# A helical minibinder against an MmcQ/YjbR family protein

The target was an MmcQ/YjbR family DNA-binding protein from Hamadaea.

Target sequence: MSDAQTARRLGLELPEAEDHSSAGFVQLRVRGKQFAWTFLDRAEPSGPREPEINVLAIRCTAADKQALLASDAEKFFTTDHYRGFPAILVRLAKVDDDELRELLIEGWRCQVPKKLAKEFDARHGA

Starting binder sequence: SYLSTEGLDLKNPKDLEMFKKGLRKAIVKVVKEFGKKEAKDILIEELIEIVRKQKLSRKEARELFEDFFKLFDEEVKKVYGNQ

Computed backbone of the complex, before any changes:
Amino acid sequence: MSDAQTARRLGLELPEAEDHSSAGFVQLRVRGKQFAWTFLDRAEPSGPREPEINVLAIRCTAADKQALLASDAEKFFTTDHYRGFPAILVRLAKVDDDELRELLIEGWRCQVPKKLAKEFDARHGA
Amino acid sequence: SYLSTEGLDLKNPKDLEMFKKGLRKAIVKVVKEFGKKEAKDILIEELIEIVRKQKLSRKEARELFEDFFKLFDEEVKKVYGNQ
Repeated sequence: MSDAQTARRLGLELPEAEDHSSAGFVQLRVRGKQFAWTFLDRAEPSGPREPEINVLAIRCTAADKQALLASDAEKFFTTDHYRGFPAILVRLAKVDDDELRELLIEGWRCQVPKKLAKEFDARHGA
Repeated sequence: SYLSTEGLDLKNPKDLEMFKKGLRKAIVKVVKEFGKKEAKDILIEELIEIVRKQKLSRKEARELFEDFFKLFDEEVKKVYGNQ
């Protein structure tokens, strides 16, 4: 089981990651692009969006999004608002820290040049 | 249902290629019947059920969806690019 503070810590371990978080809202960026952020939920169709600190949006590819949704509906979901958007919603209480780290790496990978991603993999995969 | 895996194991490369041939035909049929937006949603839902039934790994599912999106775009271009 993971949480928002763990997500923030793990994401900031990634090269060039920047912390743009505030109280009750995680926001992580790399090279000016967000790769992880707290989900803003809308309880009423016309009402305000409110942060759900236990749900993290993570940048992903369209194919990865569908694979994640197919694999575990307790961990991963989307909404009508997010349907065509390249991010997956993660219930942090349902994932462990290792899985969360992997998800954050892939979100970061979406936002960095291939050279930086390859350099990261060489240091951590070899 | 527009897609069938009867007698196929999608973890087997030859069976996967046979499935993809059927997938191309299904894309053309569903796009002509419902239009590209609805066809994509219909086929994504069928593919999700296939991933679950075949017990594909996350990696195998990602690759199947990558192939689907590529095939879908190719067939949509053929249907509308000839107008």

All structures and effects described here came from computation, and none was measured by experiment.

## The binder's arginines and N-terminal loop

The first candidate, R58Q in the binder's third helix, was predicted to impair binding. Arg58 had rested against target Leu68 and Phe76 and formed a salt bridge with Glu99, while lying near the like-charged Lys75. The shorter, neutral glutamine kept only the Leu68 contact. The lost interactions apparently outweighed any relief from repulsion, and the starting design remained the parent sequence.

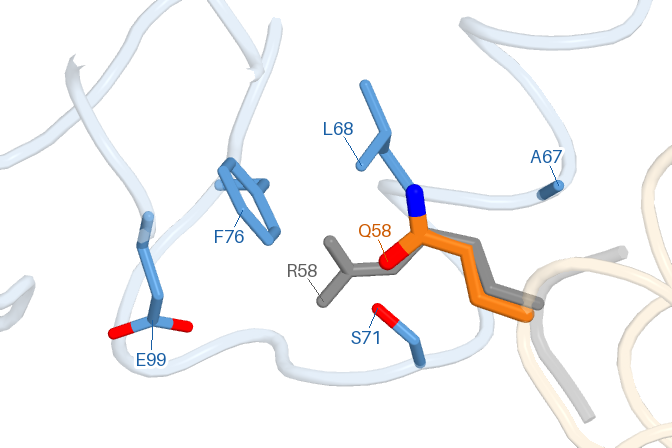
R58Q beside target Ala67, Leu68, Ser71, Phe76 and Glu99, with the old side chain in gray, the new one in orange and target residues in blue. Here and below, any dashes link polar atoms that lie close in one sampled model; the text goes by what most predictions agree on, which may be fewer bonds.

With S4N, computed binding was essentially unchanged. Neither serine nor asparagine at this binder loop position made lasting contact with the target, and the replacement was not kept.

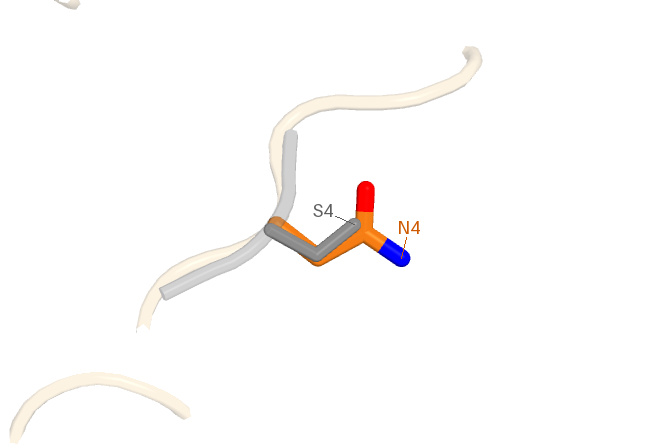
S4N, with no target residue near enough to be drawn.

R52Y, in the second helix, was predicted to be severely damaging. Arg52 had hydrogen-bonded to the backbone of target Leu69 and Ala70, and with tyrosine no reliable complex could be modelled. Arginine's flexible chain and guanidinium group are well suited to reaching backbone carbonyls, a role that a rigid phenol probably could not fill.

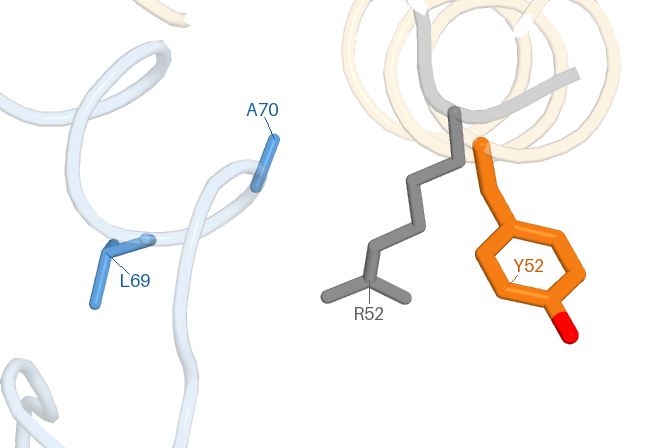
R52Y near target Leu69 and Ala70.

## The binder's second and third helices

The combination of D41Y, R58Y and E66Q was computed to be favorable and became the parent sequence. In the second helix, Asp41 had made no persistent contact, whereas Tyr41 lay against target Arg83, as aromatic rings often do with arginine. Tyr58 gave up the Phe76 contact and Glu99 salt bridge and no longer placed a positive charge near Lys75. It hydrogen-bonded to target Asp64 and covered Ala67 and Leu68. Binder Gln66 touched target Ala63, as the glutamate had. The gain could not be assigned to any single replacement.

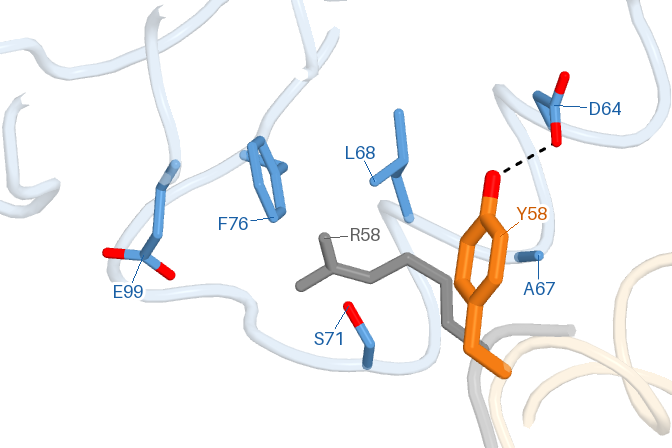
R58Y among target Asp64, Ala67, Leu68, Ser71, Phe76 and Glu99.

Shortening an acidic side chain of the second helix, through E45D, was predicted to improve binding. Neither residue engaged the target consistently, so the contacts did not explain the result. Asp45 was carried forward.

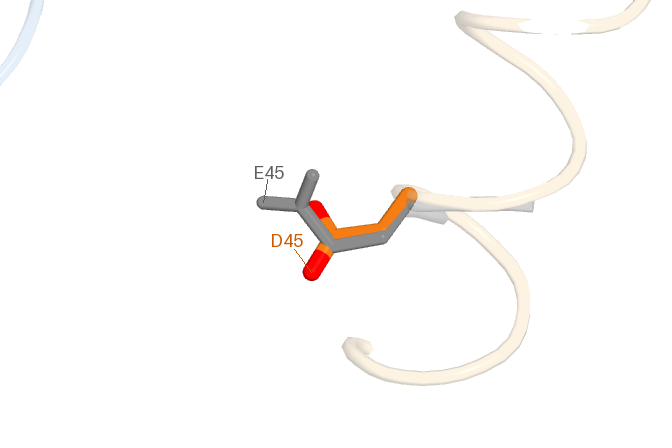
E45D, with no target residue within drawing range.

I44Y was computed to be strongly unfavorable. Tyrosine still met target Gln66, as Ile44 had, but contacts disappeared along the third helix: binder Arg62 and Gln66 left target Ala63, and binder Phe69 left target Gln66. The large ring may have pushed the neighboring helix out of position.

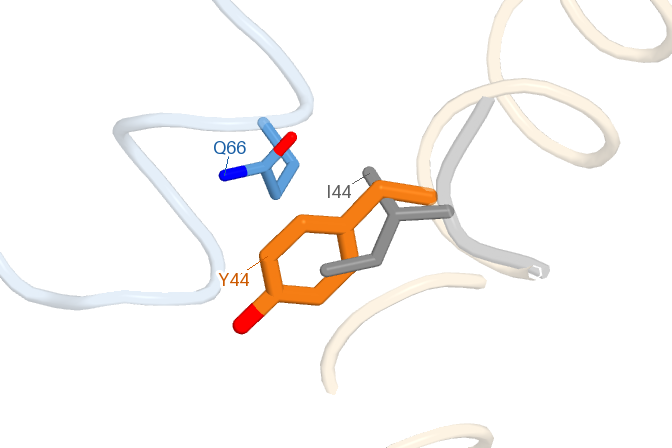
I44Y next to target Gln66.

A candidate carrying Y41V, I48K and F69Y was predicted to impair binding greatly. Val41 did not maintain the contact with target Arg83. Lys48 stayed against target Ala70 and added a hydrogen bond to Gln66, while Tyr69 touched target Ala63 as well as Ala62 and Gln66. Binder Arg62 gained a salt bridge with target Asp64, but Tyr58 lost its hydrogen bond to that residue and Arg52 lost its hold on the target backbone. The new polar contacts seemingly did not compensate, although the responsible replacement was not isolated.

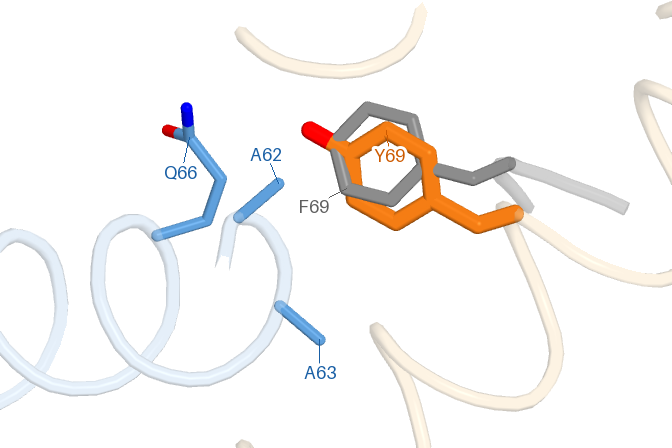
F69Y facing target Ala62, Ala63 and Gln66.

## The alanine-rich face of the target helix

Binding was predicted to suffer badly from F69W alone. Binder Phe69 had lain against target Ala62 and Gln66. Tryptophan kept the Gln66 contact and added a hydrogen bond there, but left Ala62, and the salt bridge from binder Arg62 to target Asp64 appeared again. The larger indole probably fitted this shallow surface less well than a phenyl ring.

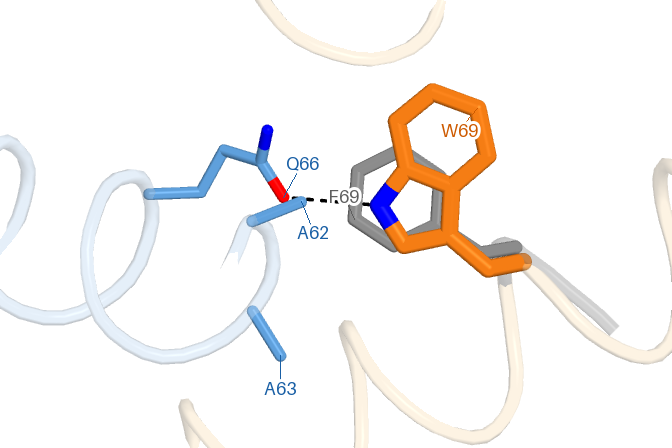
F69W alongside target Ala62, Ala63 and Gln66.

A61I, in the third helix, was also computed to be highly unfavorable. Isoleucine touched target Ala67, just as alanine had, and the Arg62 salt bridge formed. However, binder Val51 separated from target Ala70, Arg52 lost its hydrogen bond to the Leu69 backbone, and Tyr58 lost its bond to Asp64. This suggested that a small residue at position 61 let the helices approach closely, while a bulkier one wedged them apart.

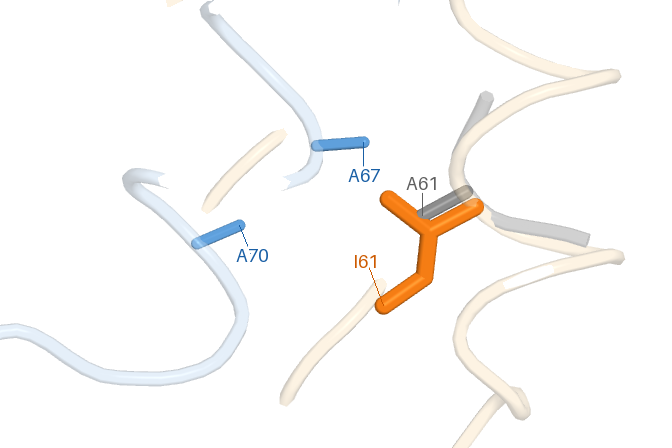
A61I near target Ala67 and Ala70.

Together, K37R, V51F and A61Y were predicted to be very damaging. In the parent sequence, Lys37 had only grazed target Arg83, while Val51 and Ala61 had sat against target Ala70 and Ala67, respectively. The candidate gave no dependable binding geometry. Crowding by the aromatic rings would agree with the A61I result, but the individual effects could not be separated.

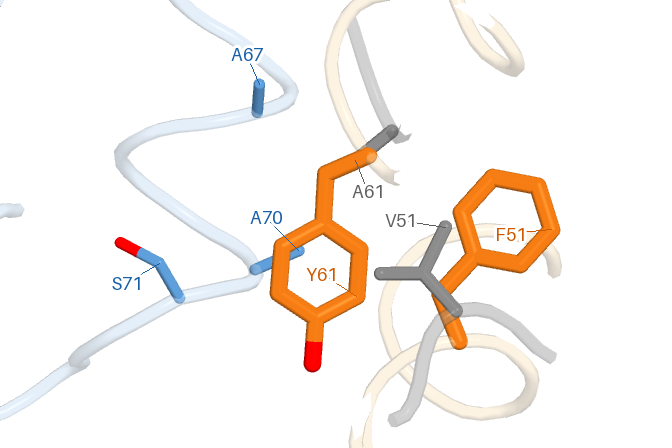
A61Y and V51F beside target Ala67, Ala70 and Ser71.

The replacements R52V, Y58L and R62S were jointly predicted to impair binding severely, and the model could not place the binder with confidence. They removed the side chains that had hydrogen-bonded to the target backbone at Leu69 and Ala70, bonded to Asp64 while covering Ala67 and Leu68, and rested on Ala63 and Asp64, respectively. Losing so much polar anchoring at once was a plausible cause.

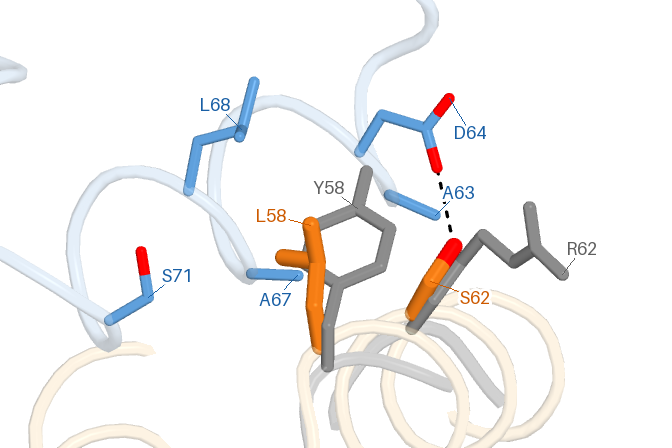
Y58L and R62S near target Ala63, Asp64, Ala67, Leu68 and Ser71.

Although chemically conservative, F65L was computed to be markedly unfavorable. Binder Phe65 had spread over target Ala63 and Gln66, and with leucine no well-defined complex emerged. Hydrophobicity alone was apparently insufficient here, and the flat shape of the ring may have mattered.

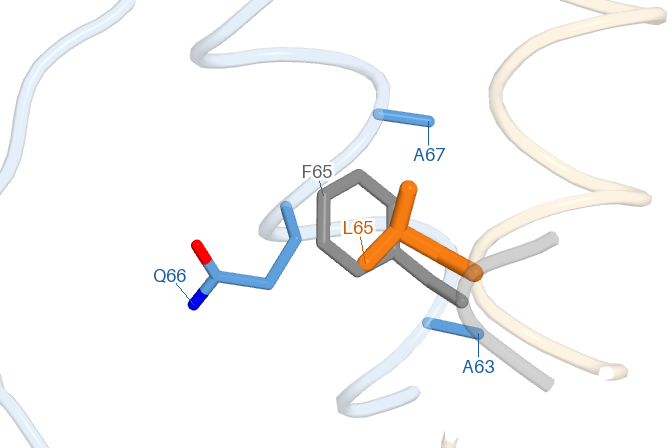
F65L opposite target Ala63, Gln66 and Ala67.

## Around target Arg83, Asp64 and Gln66

Y41W was predicted to be tolerated, with no clear gain. Tryptophan preserved the contact with target Arg83 and extended to Gly84, while binder Arg62 slipped off target Ala63. Either ring seemed to suit this position, and tyrosine stayed in the parent sequence.

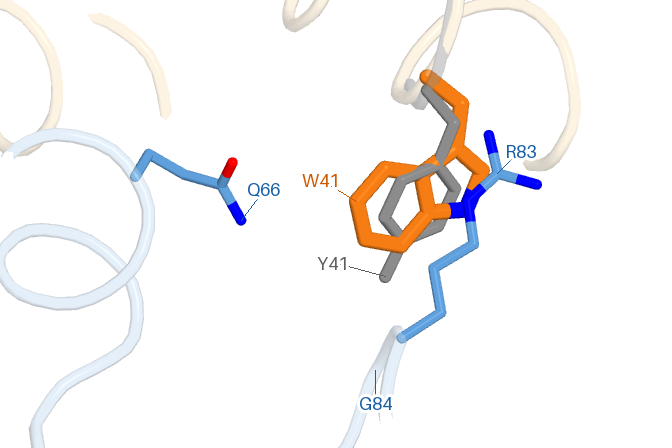
Y41W with target Gln66, Arg83 and Gly84.

For Y58I, the computed effect was sharply unfavorable. Isoleucine touched target Ser71 in place of Ala67 and Leu68 and could not hydrogen-bond to Asp64. Binder Arg62 formed a salt bridge with Asp64 but lost contact with Ala63. This single replacement indicated that tyrosine was contributing, probably through its combination of a broad ring and a polar tip.

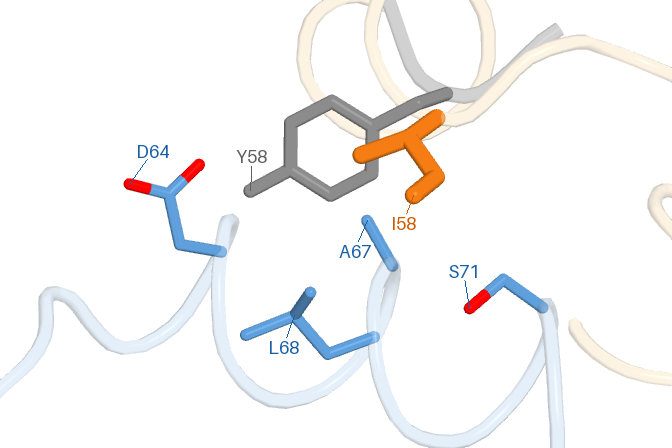
Y58I among target Asp64, Ala67, Leu68 and Ser71.

I44L was predicted to be advantageous and entered the parent sequence. Leucine rested on target Gln66 as isoleucine had, and binder Ala61 lost its contact with target Ala67, so the contacts offered no evident reason for the gain. Leucine's greater helix propensity, or its different branching, may have helped without adding the bulk of tyrosine.

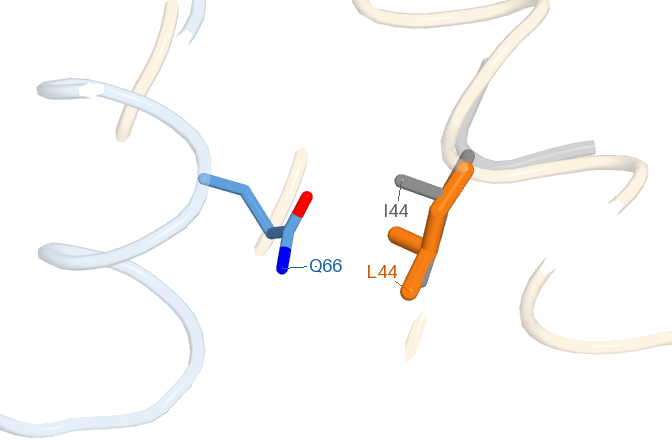
I44L next to target Gln66.

A candidate combining E17F, Y58K and Q66E was predicted to impair binding. Position 17, in the first helix, made no stable target contact with either residue, and binder Glu66 touched target Ala63 as glutamine had. Lys58 merely brushed target Ala67 and Leu68 and did not replace the hydrogen bond to Asp64. Binder Ala61 regained target Ala67, while Arg62 lost Ala63. Removal of Tyr58 was a likely contributor, given Y58I, but was not tested separately here.

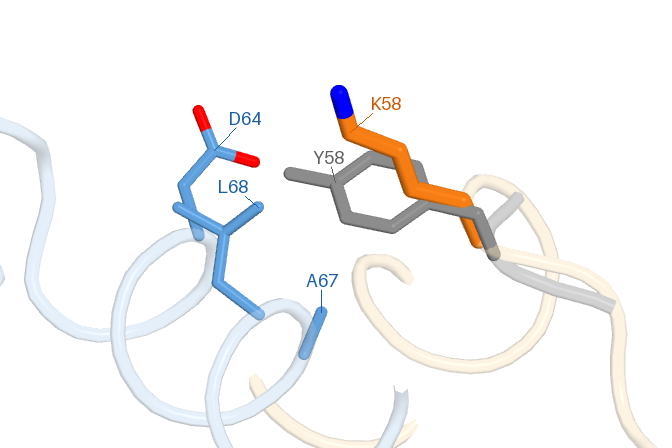
Y58K near target Asp64, Ala67 and Leu68.

F65S was computed to be unfavorable and was not retained. Serine still touched target Ala63 and Gln66 but lost the ring's contact with Ala67. The backbone of binder Leu44 gained a hydrogen bond to target Gln66, and Ala61 returned to target Ala67. These adjustments may have partly offset the missing ring. The predicted penalty was smaller than leucine's had been against an earlier parent sequence, so side-chain size alone did not account for the results at this position.

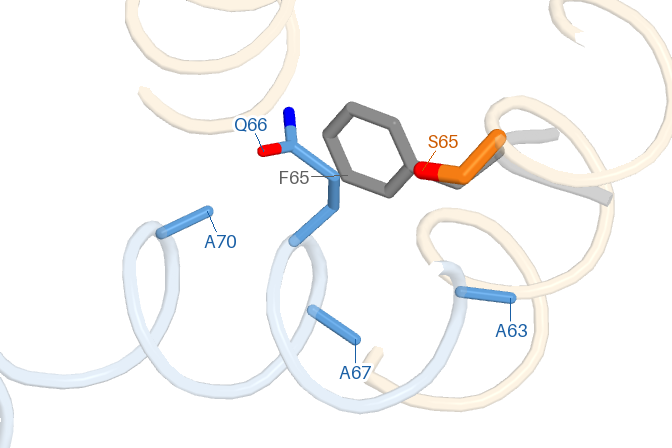
F65S facing target Ala63, Gln66, Ala67 and Ala70.

## The assembled interface

The best design carried D41Y, I44L, E45D, R58Y and E66Q. It was predicted to bind far better than the starting design, with a confidently modelled interface.

Final binder sequence: SYLSTEGLDLKNPKDLEMFKKGLRKAIVKVVKEFGKKEAKYILLDELIEIVRKQKLSYKEARELFQDFFKLFDEEVKKVYGNQ

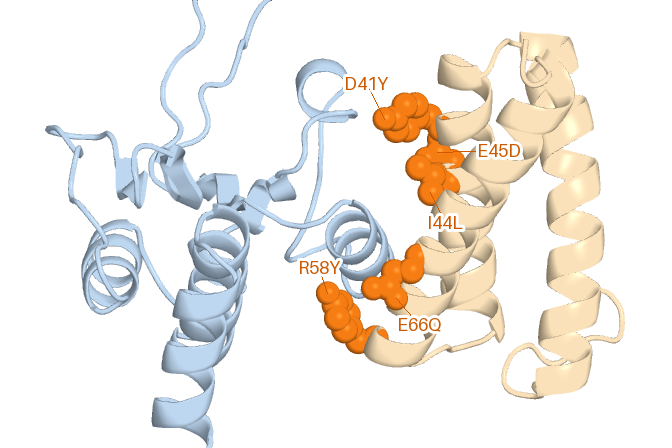
The whole final complex, with the target in pale blue, the binder in pale orange and the side chains that differ from the start as orange spheres.

The predictions favored close packing against the alanine-rich target helix spanning Ala62 to Ala70. On the binder, this meant phenylalanine at positions 65 and 69, leucine at 44 against target Gln66, and a small alanine at 61. Ile48 and Val51 supplied aliphatic contacts with target Ala70, although neither was varied alone.

Around this core, the models favored arginine at binder position 52 to bond with the target backbone, and tyrosine at 58 to cover Ala67 and Leu68 while bonding to Asp64. Tyrosine or tryptophan at 41 suited target Arg83. In the final model, binder Glu38 and Arg62 formed salt bridges with target Arg83 and Asp64, respectively, and binder Gln66 rested on target Ala63. Aspartate was preferred at 45 for reasons that remained unclear.

The predictions argued against extra bulk at positions 44, 61 and 69, against losing the rings at 58 and 65, and against replacing Arg52. A new hydrogen bond or salt bridge was a poor guide by itself, since such bonds also appeared in candidates whose predicted binding was much weaker.